# Engineering an antibody Fv against glutathione S-transferase

The target, an actinomycete glutathione S-transferase: MTELLHLTEPGLWEAALAAGVYEGSTRGRTLAEEGFIHCSLPEQLEAVAALVYGDHPGPLVVLVIDTELVDVPIRYEAPAPGAPEYPHLYGPLPTSAVVEVRPWAAA

The starting Fv: VH: QVQLVQSGAEVKKPGASVKVSCKAFGYTFTHSEIHWVRQAPGQGLEWVGWINNNTGNINYAQKFQGRVTMTRDTSISTAYMELSRLRSDDTAVYYCARAHGIEGAFAIWGQGTMVTVSS VL: DIQMTQSPSSVSASVGDRVTIACRASESVGLLLNWYQQRPGKAPQLLIYAASNLLSGVPSRFSGSGSGTDFTLTINSLQPEDFATYYCQQAKSSRSTFGGGTKLEIK

Here is the predicted structure of the unmutated complex.
């Protein structure tokens, strides 16, 4: 089982549970705006948290995603040639693919 | 090879419009953004705006609102920037640049297109 | 829009010197600050992304630091090929902005 992680705000996750799908992407951007959902490998999570949410005052949650339950394309893409690649989901994330929701605690 | 190839230099009169093209090679065009950046002679870099090649969403620098239009044609992997009601202070090299992801870094640049506005 | 202020606007230095270029944002950009080098007559080139990450192929004498509003590009042991203009760029806002540039001249 390969896990992907997605850091998001609790309110966005609560709305996704009601809808059956998660359609966020990054802080302040949606799947519709960005074209994909930005995710991370477990070892990348702290870097993404600092990059995106380092100045965020409120609580965050980590969505633990089982890639075997994801039914949209997963692509590993970098911001620049030679930079680390991040997993991107090119479509809505079914809430059933989220196997755990953890509170985020800054290290 | 990942690259961006821009259309050739333009000479325009004040009041006219110019449309610069930016054709992408070597990557999936719809998985990125194209940003437009200009540089007047002897001056610094000035961000003009951006288009998401997948969604078509745009955002323009406030200075250019109402004068700039950014479009793309995904069938030929080409982004366009059109600037209208040209003034002499629009004389600049216009660059397109590719960004992808949260970092918003411009890792790939076109060669630049000189636009000269003179009476 | 987020204003980016670079200092100094120009600097003269000798080969082997240590040069520091500052970039200040009018409001926090977190880590979303990128650095570019532009040689005369050429398009800009990315050096550093997300405050401190060197792009592959960039010499290790270049380093970036900072977060929030205050950022620094440092060149240790200046080389003749480092003669160029340097720009910072914030990517926090959907309307990106550049600093005014710092022209590095070799004595």
């Amino acid at each position: 089982m390969t896990e992907l992680l997605h850091l998001t705000e609790p309110g966005l996750w609560e709305a996704a549970l009601a809808a059956g799908v998660y359609e966020g992407s990054t802080r302040g951007r949606t799947l519709a705006e960005e074209g994909f959902i930005h995710c991370s490998l477990p070892e990348q999570l702290e870097a993404v948290a600092a990059l995106v949410y380092g100045d965020h005052p409120g609580p965050l949650v980590v969505l633990v995603i089982d890639t075997e339950l994801v039914d949209v394309p997963i692509r590993y893409e970098a911001p620049a040639p030679g930079a680390p690649e991040y997993p991107h989901l090119y479509g809505p994330l079914p809430t059933s693919a989220v196997v755990e929701v953890r509170p985020w605690a800054a290290a | 090879q990942v690259q961006l190839v821009q259309s050739g230099a333009e000479v325009k009169k004040p009041g006219a419009s110019v449309k610069v093209s930016c054709k992408a090679f070597g990557y999936t065009f719809t998985h990125s953004e194209i940003h437009w950046v200009r540089q007047a002679p002897g001056q610094g870099l000035e961000w003009v705006g951006w288009i998401n090649n997948n969604t078509g969403n745009i955002n323009y620098a406030q200075k250019f609102q109402g004068r700039v239009t950014m479009t793309r044609d995904t069938s030929i992997s080409t982004a366009y920037m059109e600037l209208s009601r040209l003034r002499s202070d629009d004389t600049a090299v216009y660059y397109c640049a590719r960004a992808h992801g949260i970092e918003g870094a411009f890792a790939i640049w076109g060669q630049g297109t000189m636009v000269t506005v003179s009476s | 829009d987020i204003q980016m202020t670079q200092s100094p606007s120009s600097v003269s230095a000798s080969v082997g010197d240590r040069v520091t270029i500052a970039c200040r944002a009018s409001e926090s950009v977190g880590l979303l600050l990128n650095w570019y080098q532009q040689r005369p007559g050429k398009a800009p080139q990315l050096l550093i992304y997300a405050a401190s990450n060197l792009l592959s192929g960039v010499p290790s004498r270049f380093s970036g630091s900072g977060s929030g509003t205050d950022f620094t590009l440092t060149i240790n042991s200046l080389q003749p090929e480092d003669f160029a203009t340097y720009y910072c760029q914030q990517a926090k806002s959907s309307r990106s902005t550049f600093g005014g540039g710092t022209k590095l001249e070799i004595k």

Binder residues are marked HC (heavy chain) or LC (light chain) and numbered sequentially along each chain, without an antibody numbering scheme. All structures and outcomes here are computed predictions, not laboratory measurements.

The site consists largely of loops, with some helix and strand. In CDR-H3, HC His100 lies against target Phe36, Glu77 and His88, while HC Ile102 reaches the helical target residues Leu51 and Val52. CDR-L1 also meets target Leu51, and CDR-H2 faces target Glu33 and Glu34.

Each trial makes one replacement in the running best, initially the starting Fv. Only improvements are carried forward.

## Trial 1: HC N52T

HC Asn52 hydrogen-bonds to the backbone of target Glu33 and Glu34. N52T is expected to leave affinity about the same. Threonine keeps only the first bond, and HC Ile108 loses contact with target Pro81. A small polar substitute seems adequate.

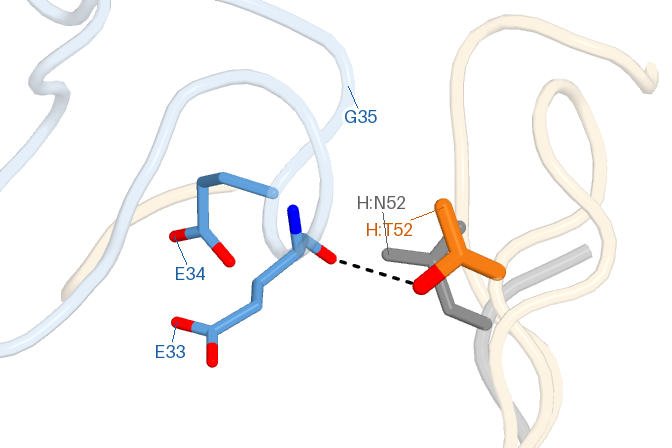
HC N52T, with the old side chain gray, the new one orange, and target Glu33, Glu34 and Gly35 blue. Throughout, dashed lines are the polar contacts of just the one model drawn; the text counts only contacts that most of the models share.

## Trial 2: LC S94G

LC Ser94, in CDR-L3, grazes target Arg29. Introducing S94G lowers predicted affinity. The variant cannot be placed reliably, and so faint an original contact does not explain the loss.

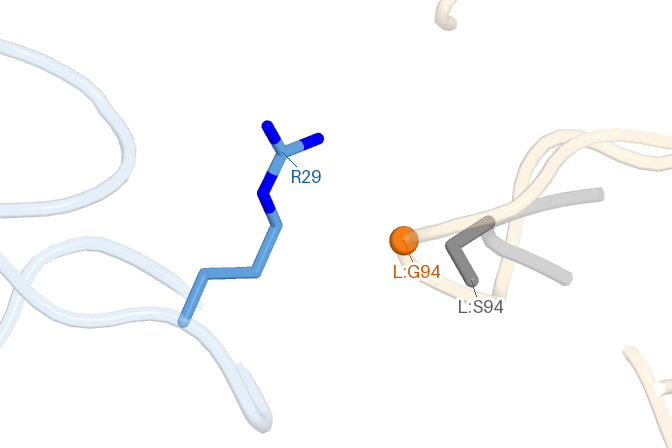
LC S94G beside target Arg29.

## Trial 3: LC L31M

LC Leu31, in CDR-L1, rests against target Leu51. After L31M, the binder is predicted to bind much as before. Methionine preserves the contact, while HC Asn57 gains a hydrogen bond to the backbone of target Ala32. Either hydrophobic side chain appears to serve.

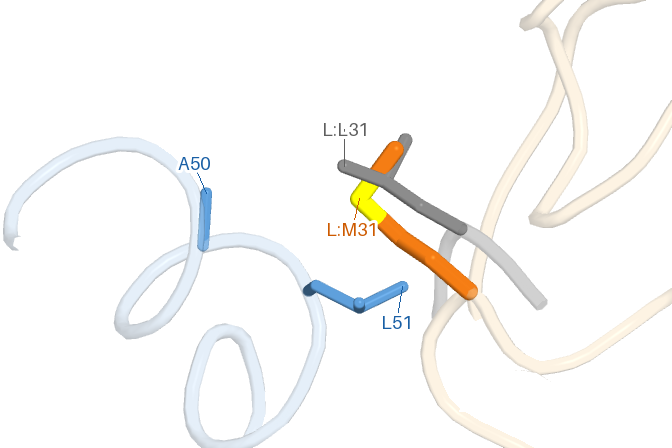
LC L31M with target Ala50 and Leu51.

## Trial 4: HC N52H

Histidine replaces HC Asn52, which bonds to the target backbone at Glu33 and Glu34. N52H is expected to lower affinity. No dependable pose emerges, but the ring may be too bulky for a space that accepts asparagine or threonine.

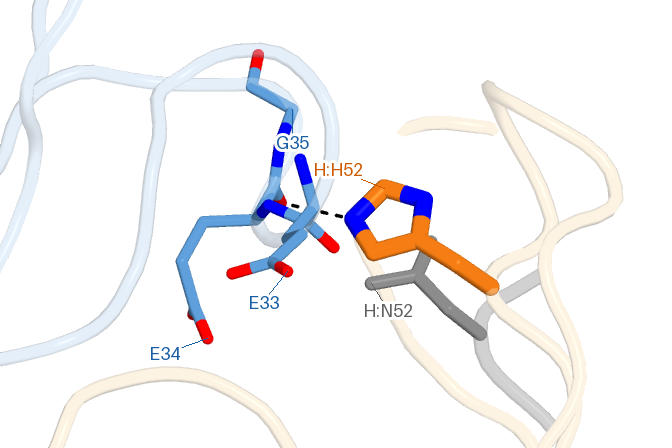
HC N52H near target Glu33, Glu34 and Gly35.

## Trial 5: HC I102S

HC Ile102 nestles among target Thr26, His38, Leu51 and Val52. Introducing I102S sharply lowers predicted affinity. The new contacts are uncertain; a small polar serine probably covers this partly hydrophobic patch poorly.

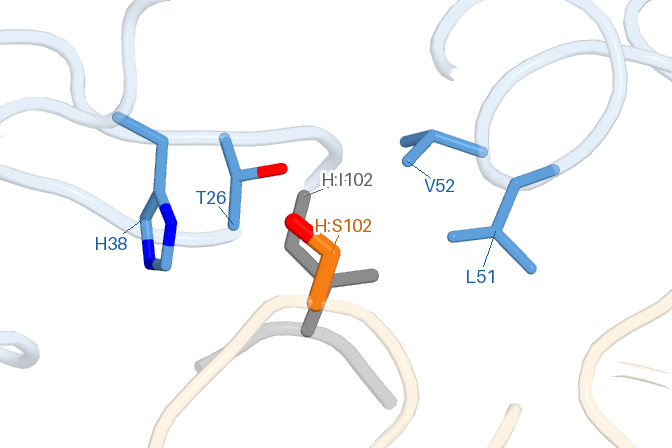
HC I102S among target Thr26, His38, Leu51 and Val52.

## Trial 6: HC N57Y

HC Asn57, in CDR-H2, only brushes target Ala32 and Glu33. After N57Y, the binder is predicted to bind far more tightly and becomes the running best.

Tyrosine packs against both residues. Nearby, HC Thr55 now contacts target Ala32 and hydrogen-bonds to its backbone, although HC Ile108 leaves target Pro81. The broad ring plausibly fills a gap and settles the loop against the helix.

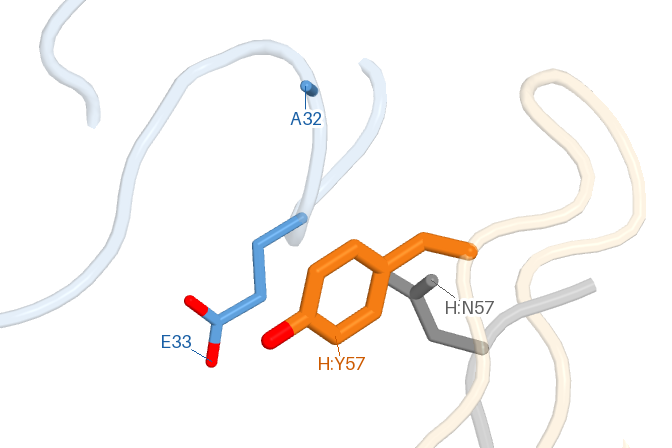
HC N57Y with target Ala32 and Glu33.

## Trial 7: LC L32Y

LC Leu32, in CDR-L1, leans on target Leu51. L32Y is expected to lower affinity greatly. Tyrosine reaches target Leu51 and Val52, and HC His31 gains a hydrogen bond to target Glu77, but HC Ile102 loses target Val52. The ring may crowd a patch shared by both chains, so added contacts need not mean a better fit.

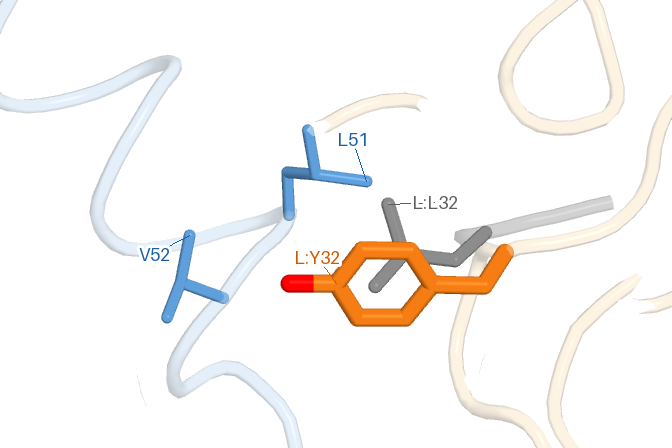
LC L32Y beside target Leu51 and Val52.

## Trial 8: HC E103W

HC Glu103, in CDR-H3, contacts target Leu51 and Pro79. Introducing E103W keeps predicted affinity roughly level. Tryptophan retains both contacts and adds target Ala83 and Tyr86, while HC Ile102 loses target Val52. The gains and the loss may cancel.

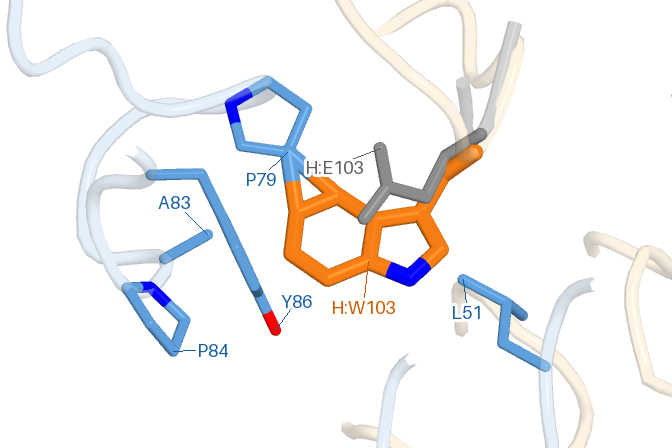
HC E103W with target Leu51, Pro79, Ala83 and Tyr86.

## Trial 9: HC A107P

HC Ala107, in CDR-H3, sits against target Ala80. After A107P, modelled binding is about as before. Proline keeps that contact and adds target Pro81, which apparently contributes little.

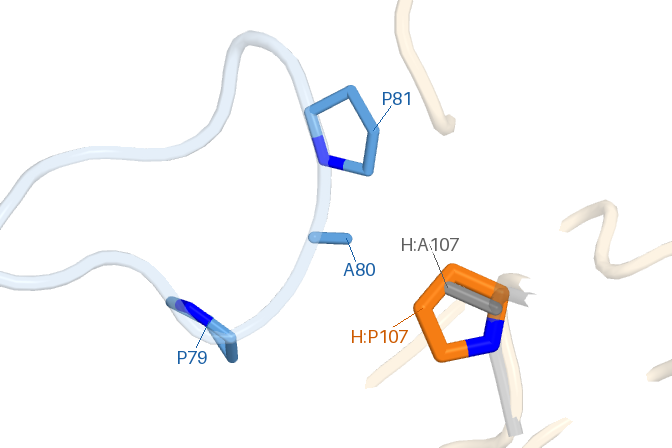
HC A107P near target Pro79, Ala80 and Pro81.

## Trial 10: HC I102P

Proline replaces HC Ile102, which touches target Thr26, His38, Leu51 and Val52. I102P is expected to raise affinity, and it joins the running best.

Proline keeps these contacts except target Leu51, and HC Asn54 gains a hydrogen bond to the backbone of target Gly35. Unlike serine, proline offers a nonpolar surface, and its constrained backbone may hold CDR-H3 in a suitable shape.

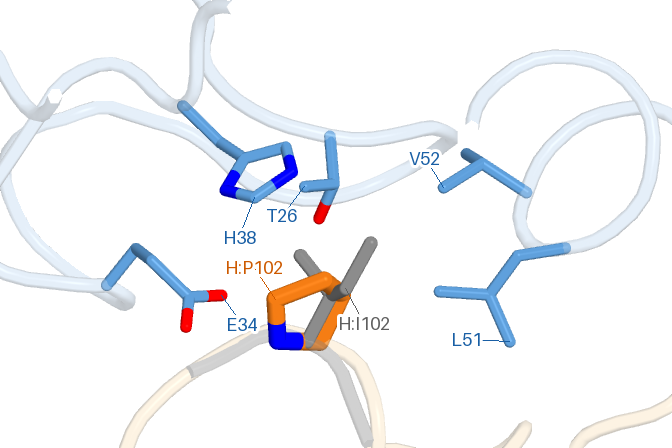
HC I102P among target Thr26, His38, Leu51 and Val52.

## Trial 11: HC Y57R

In the running best, HC Tyr57 lies against target Glu33 and hydrogen-bonds to it. Introducing Y57R steeply lowers predicted affinity. No trustworthy pose results. Although arginine could in principle pair with glutamate, opposite charge seems a poor substitute for the ring's fit.

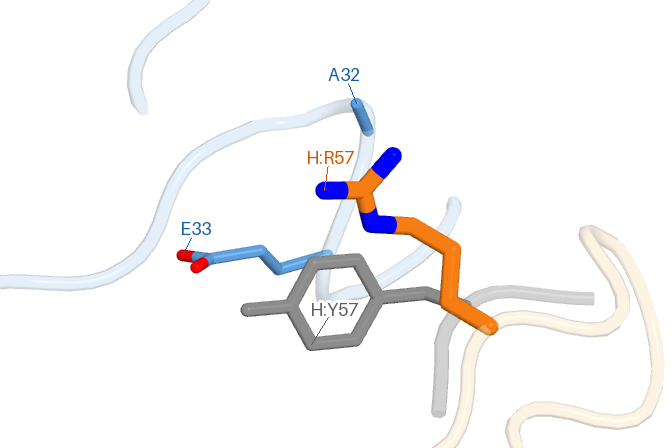
HC Y57R with target Ala32 and Glu33.

## Trial 12: LC L55V

LC Leu55, in CDR-L2, skims target Ala80 and Pro81. After L55V, the binder is predicted to bind about as well. The shorter valine makes no persistent target contact, suggesting there is little to lose here.

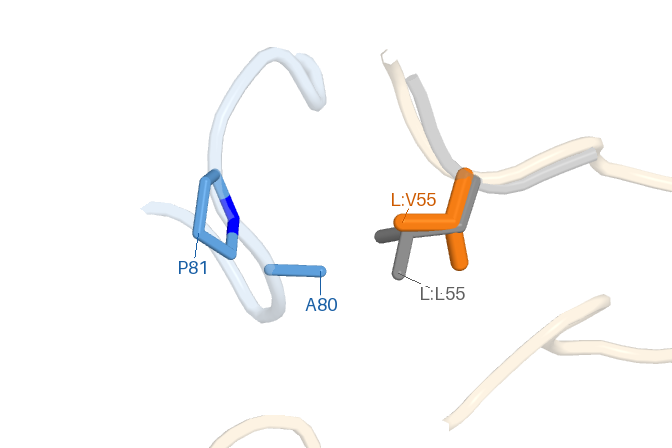
LC L55V near target Ala80 and Pro81.

## Trial 13: HC H31Y

HC His31, in CDR-H1, rests on target Arg75 and Tyr90 and hydrogen-bonds to the arginine. H31Y is expected to leave affinity essentially intact. Tyrosine keeps the packing without the bond, so either ring seems sufficient.

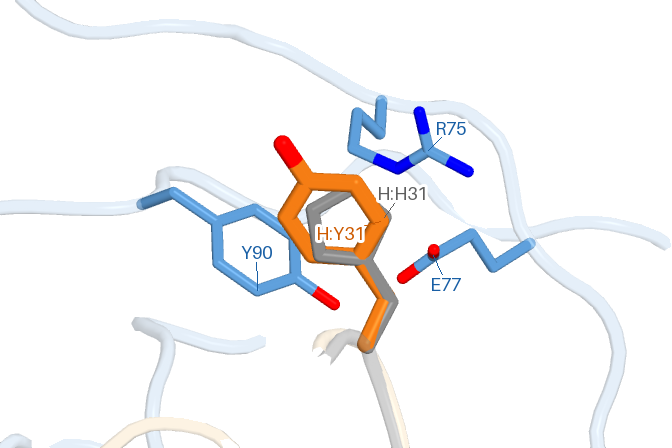
HC H31Y with target Arg75, Glu77 and Tyr90.

## Trial 14: LC S94G

LC Ser94 still just reaches target Arg29, now in a binder carrying HC Tyr57 and Pro102. Introducing S94G here leaves predicted affinity about unchanged. Glycine has no lasting target contact. The contrast with trial 2 suggests that a replacement's effect can depend on the rest of the interface.

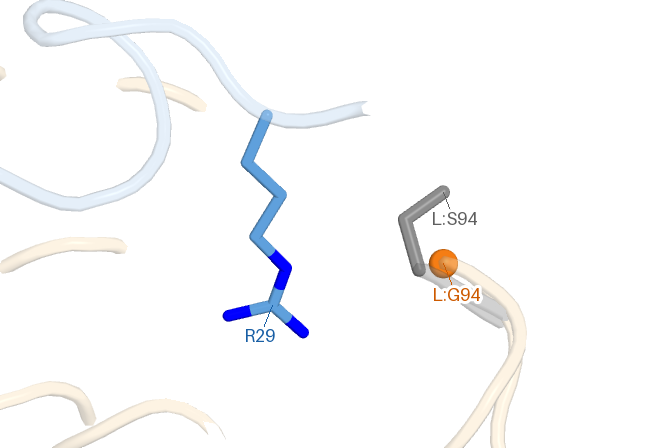
LC S94G near target Arg29.

## Trial 15: HC A105L

HC Ala105, in CDR-H3, makes marginal contact with target Pro79. After A105L, the binder is predicted to bind tighter and becomes the running best. Leucine packs against target Pro79 and Ala80, probably burying nonpolar loop surface beyond alanine's reach.

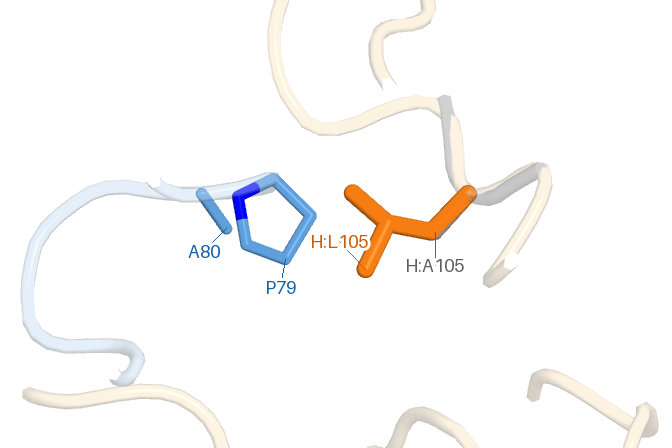
HC A105L beside target Pro79 and Ala80.

## Trial 16: LC G30V

LC Gly30, in CDR-L1, lightly touches target Asp55. G30V is expected to raise affinity, and it is kept.

Valine meets target Leu51, Val52 and Gly54, and LC Leu32 gains contact with target Val52. This hydrophobic packing appears to outweigh the loss of a salt bridge between LC Lys92 and target Asp55.

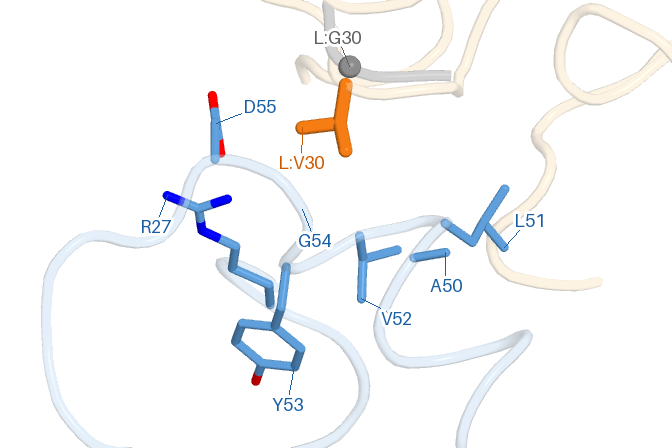
LC G30V with target Leu51, Val52, Gly54 and Asp55.

## HC N57Y, I102P and A105L with LC G30V

The best design overall carries these four replacements and is predicted to bind far better than the starting Fv, with a confidently modelled interface.

Its sequence: VH: QVQLVQSGAEVKKPGASVKVSCKAFGYTFTHSEIHWVRQAPGQGLEWVGWINNNTGYINYAQKFQGRVTMTRDTSISTAYMELSRLRSDDTAVYYCARAHGPEGLFAIWGQGTMVTVSS VL: DIQMTQSPSSVSASVGDRVTIACRASESVVLLLNWYQQRPGKAPQLLIYAASNLLSGVPSRFSGSGSGTDFTLTINSLQPEDFATYYCQQAKSSRSTFGGGTKLEIK

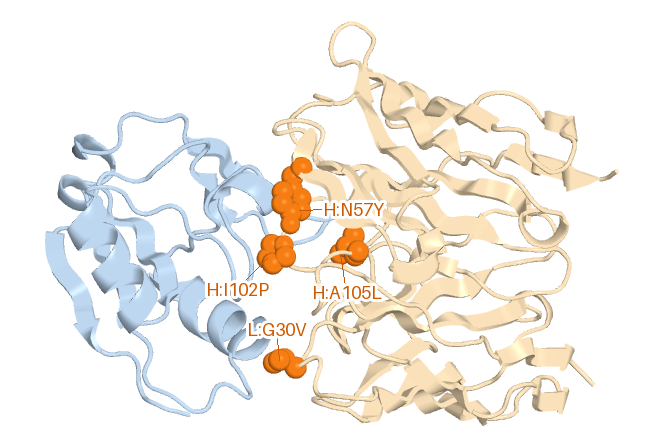
The final complex, with the target pale blue, the binder pale orange and the replaced side chains as orange spheres.

The predictions favor a binder that turns glancing contacts into close packing: tyrosine at HC 57 against target Ala32 and Glu33, leucine at HC 105 against target Pro79 and Ala80, and valine at LC 30 against target Leu51 and Val52. They also favor a nonpolar residue at HC 102, with proline the best of those tried, facing target Thr26 and His38.

Around these positions, the predictions support a small polar residue at HC 52 to bond with the target backbone, a ring at HC 31, leucine or methionine at LC 31, and leucine at LC 32. HC His100 hydrogen-bonds to target Glu77 and His88 in both the starting and final designs, though no trial tests its importance.

The replacements to avoid are serine at HC 102, arginine at HC 57, histidine at HC 52 and tyrosine at LC 32, while glycine at LC 94 is neutral at best. The larger side chains tried at HC 103 and HC 107 add contacts without a clear predicted benefit.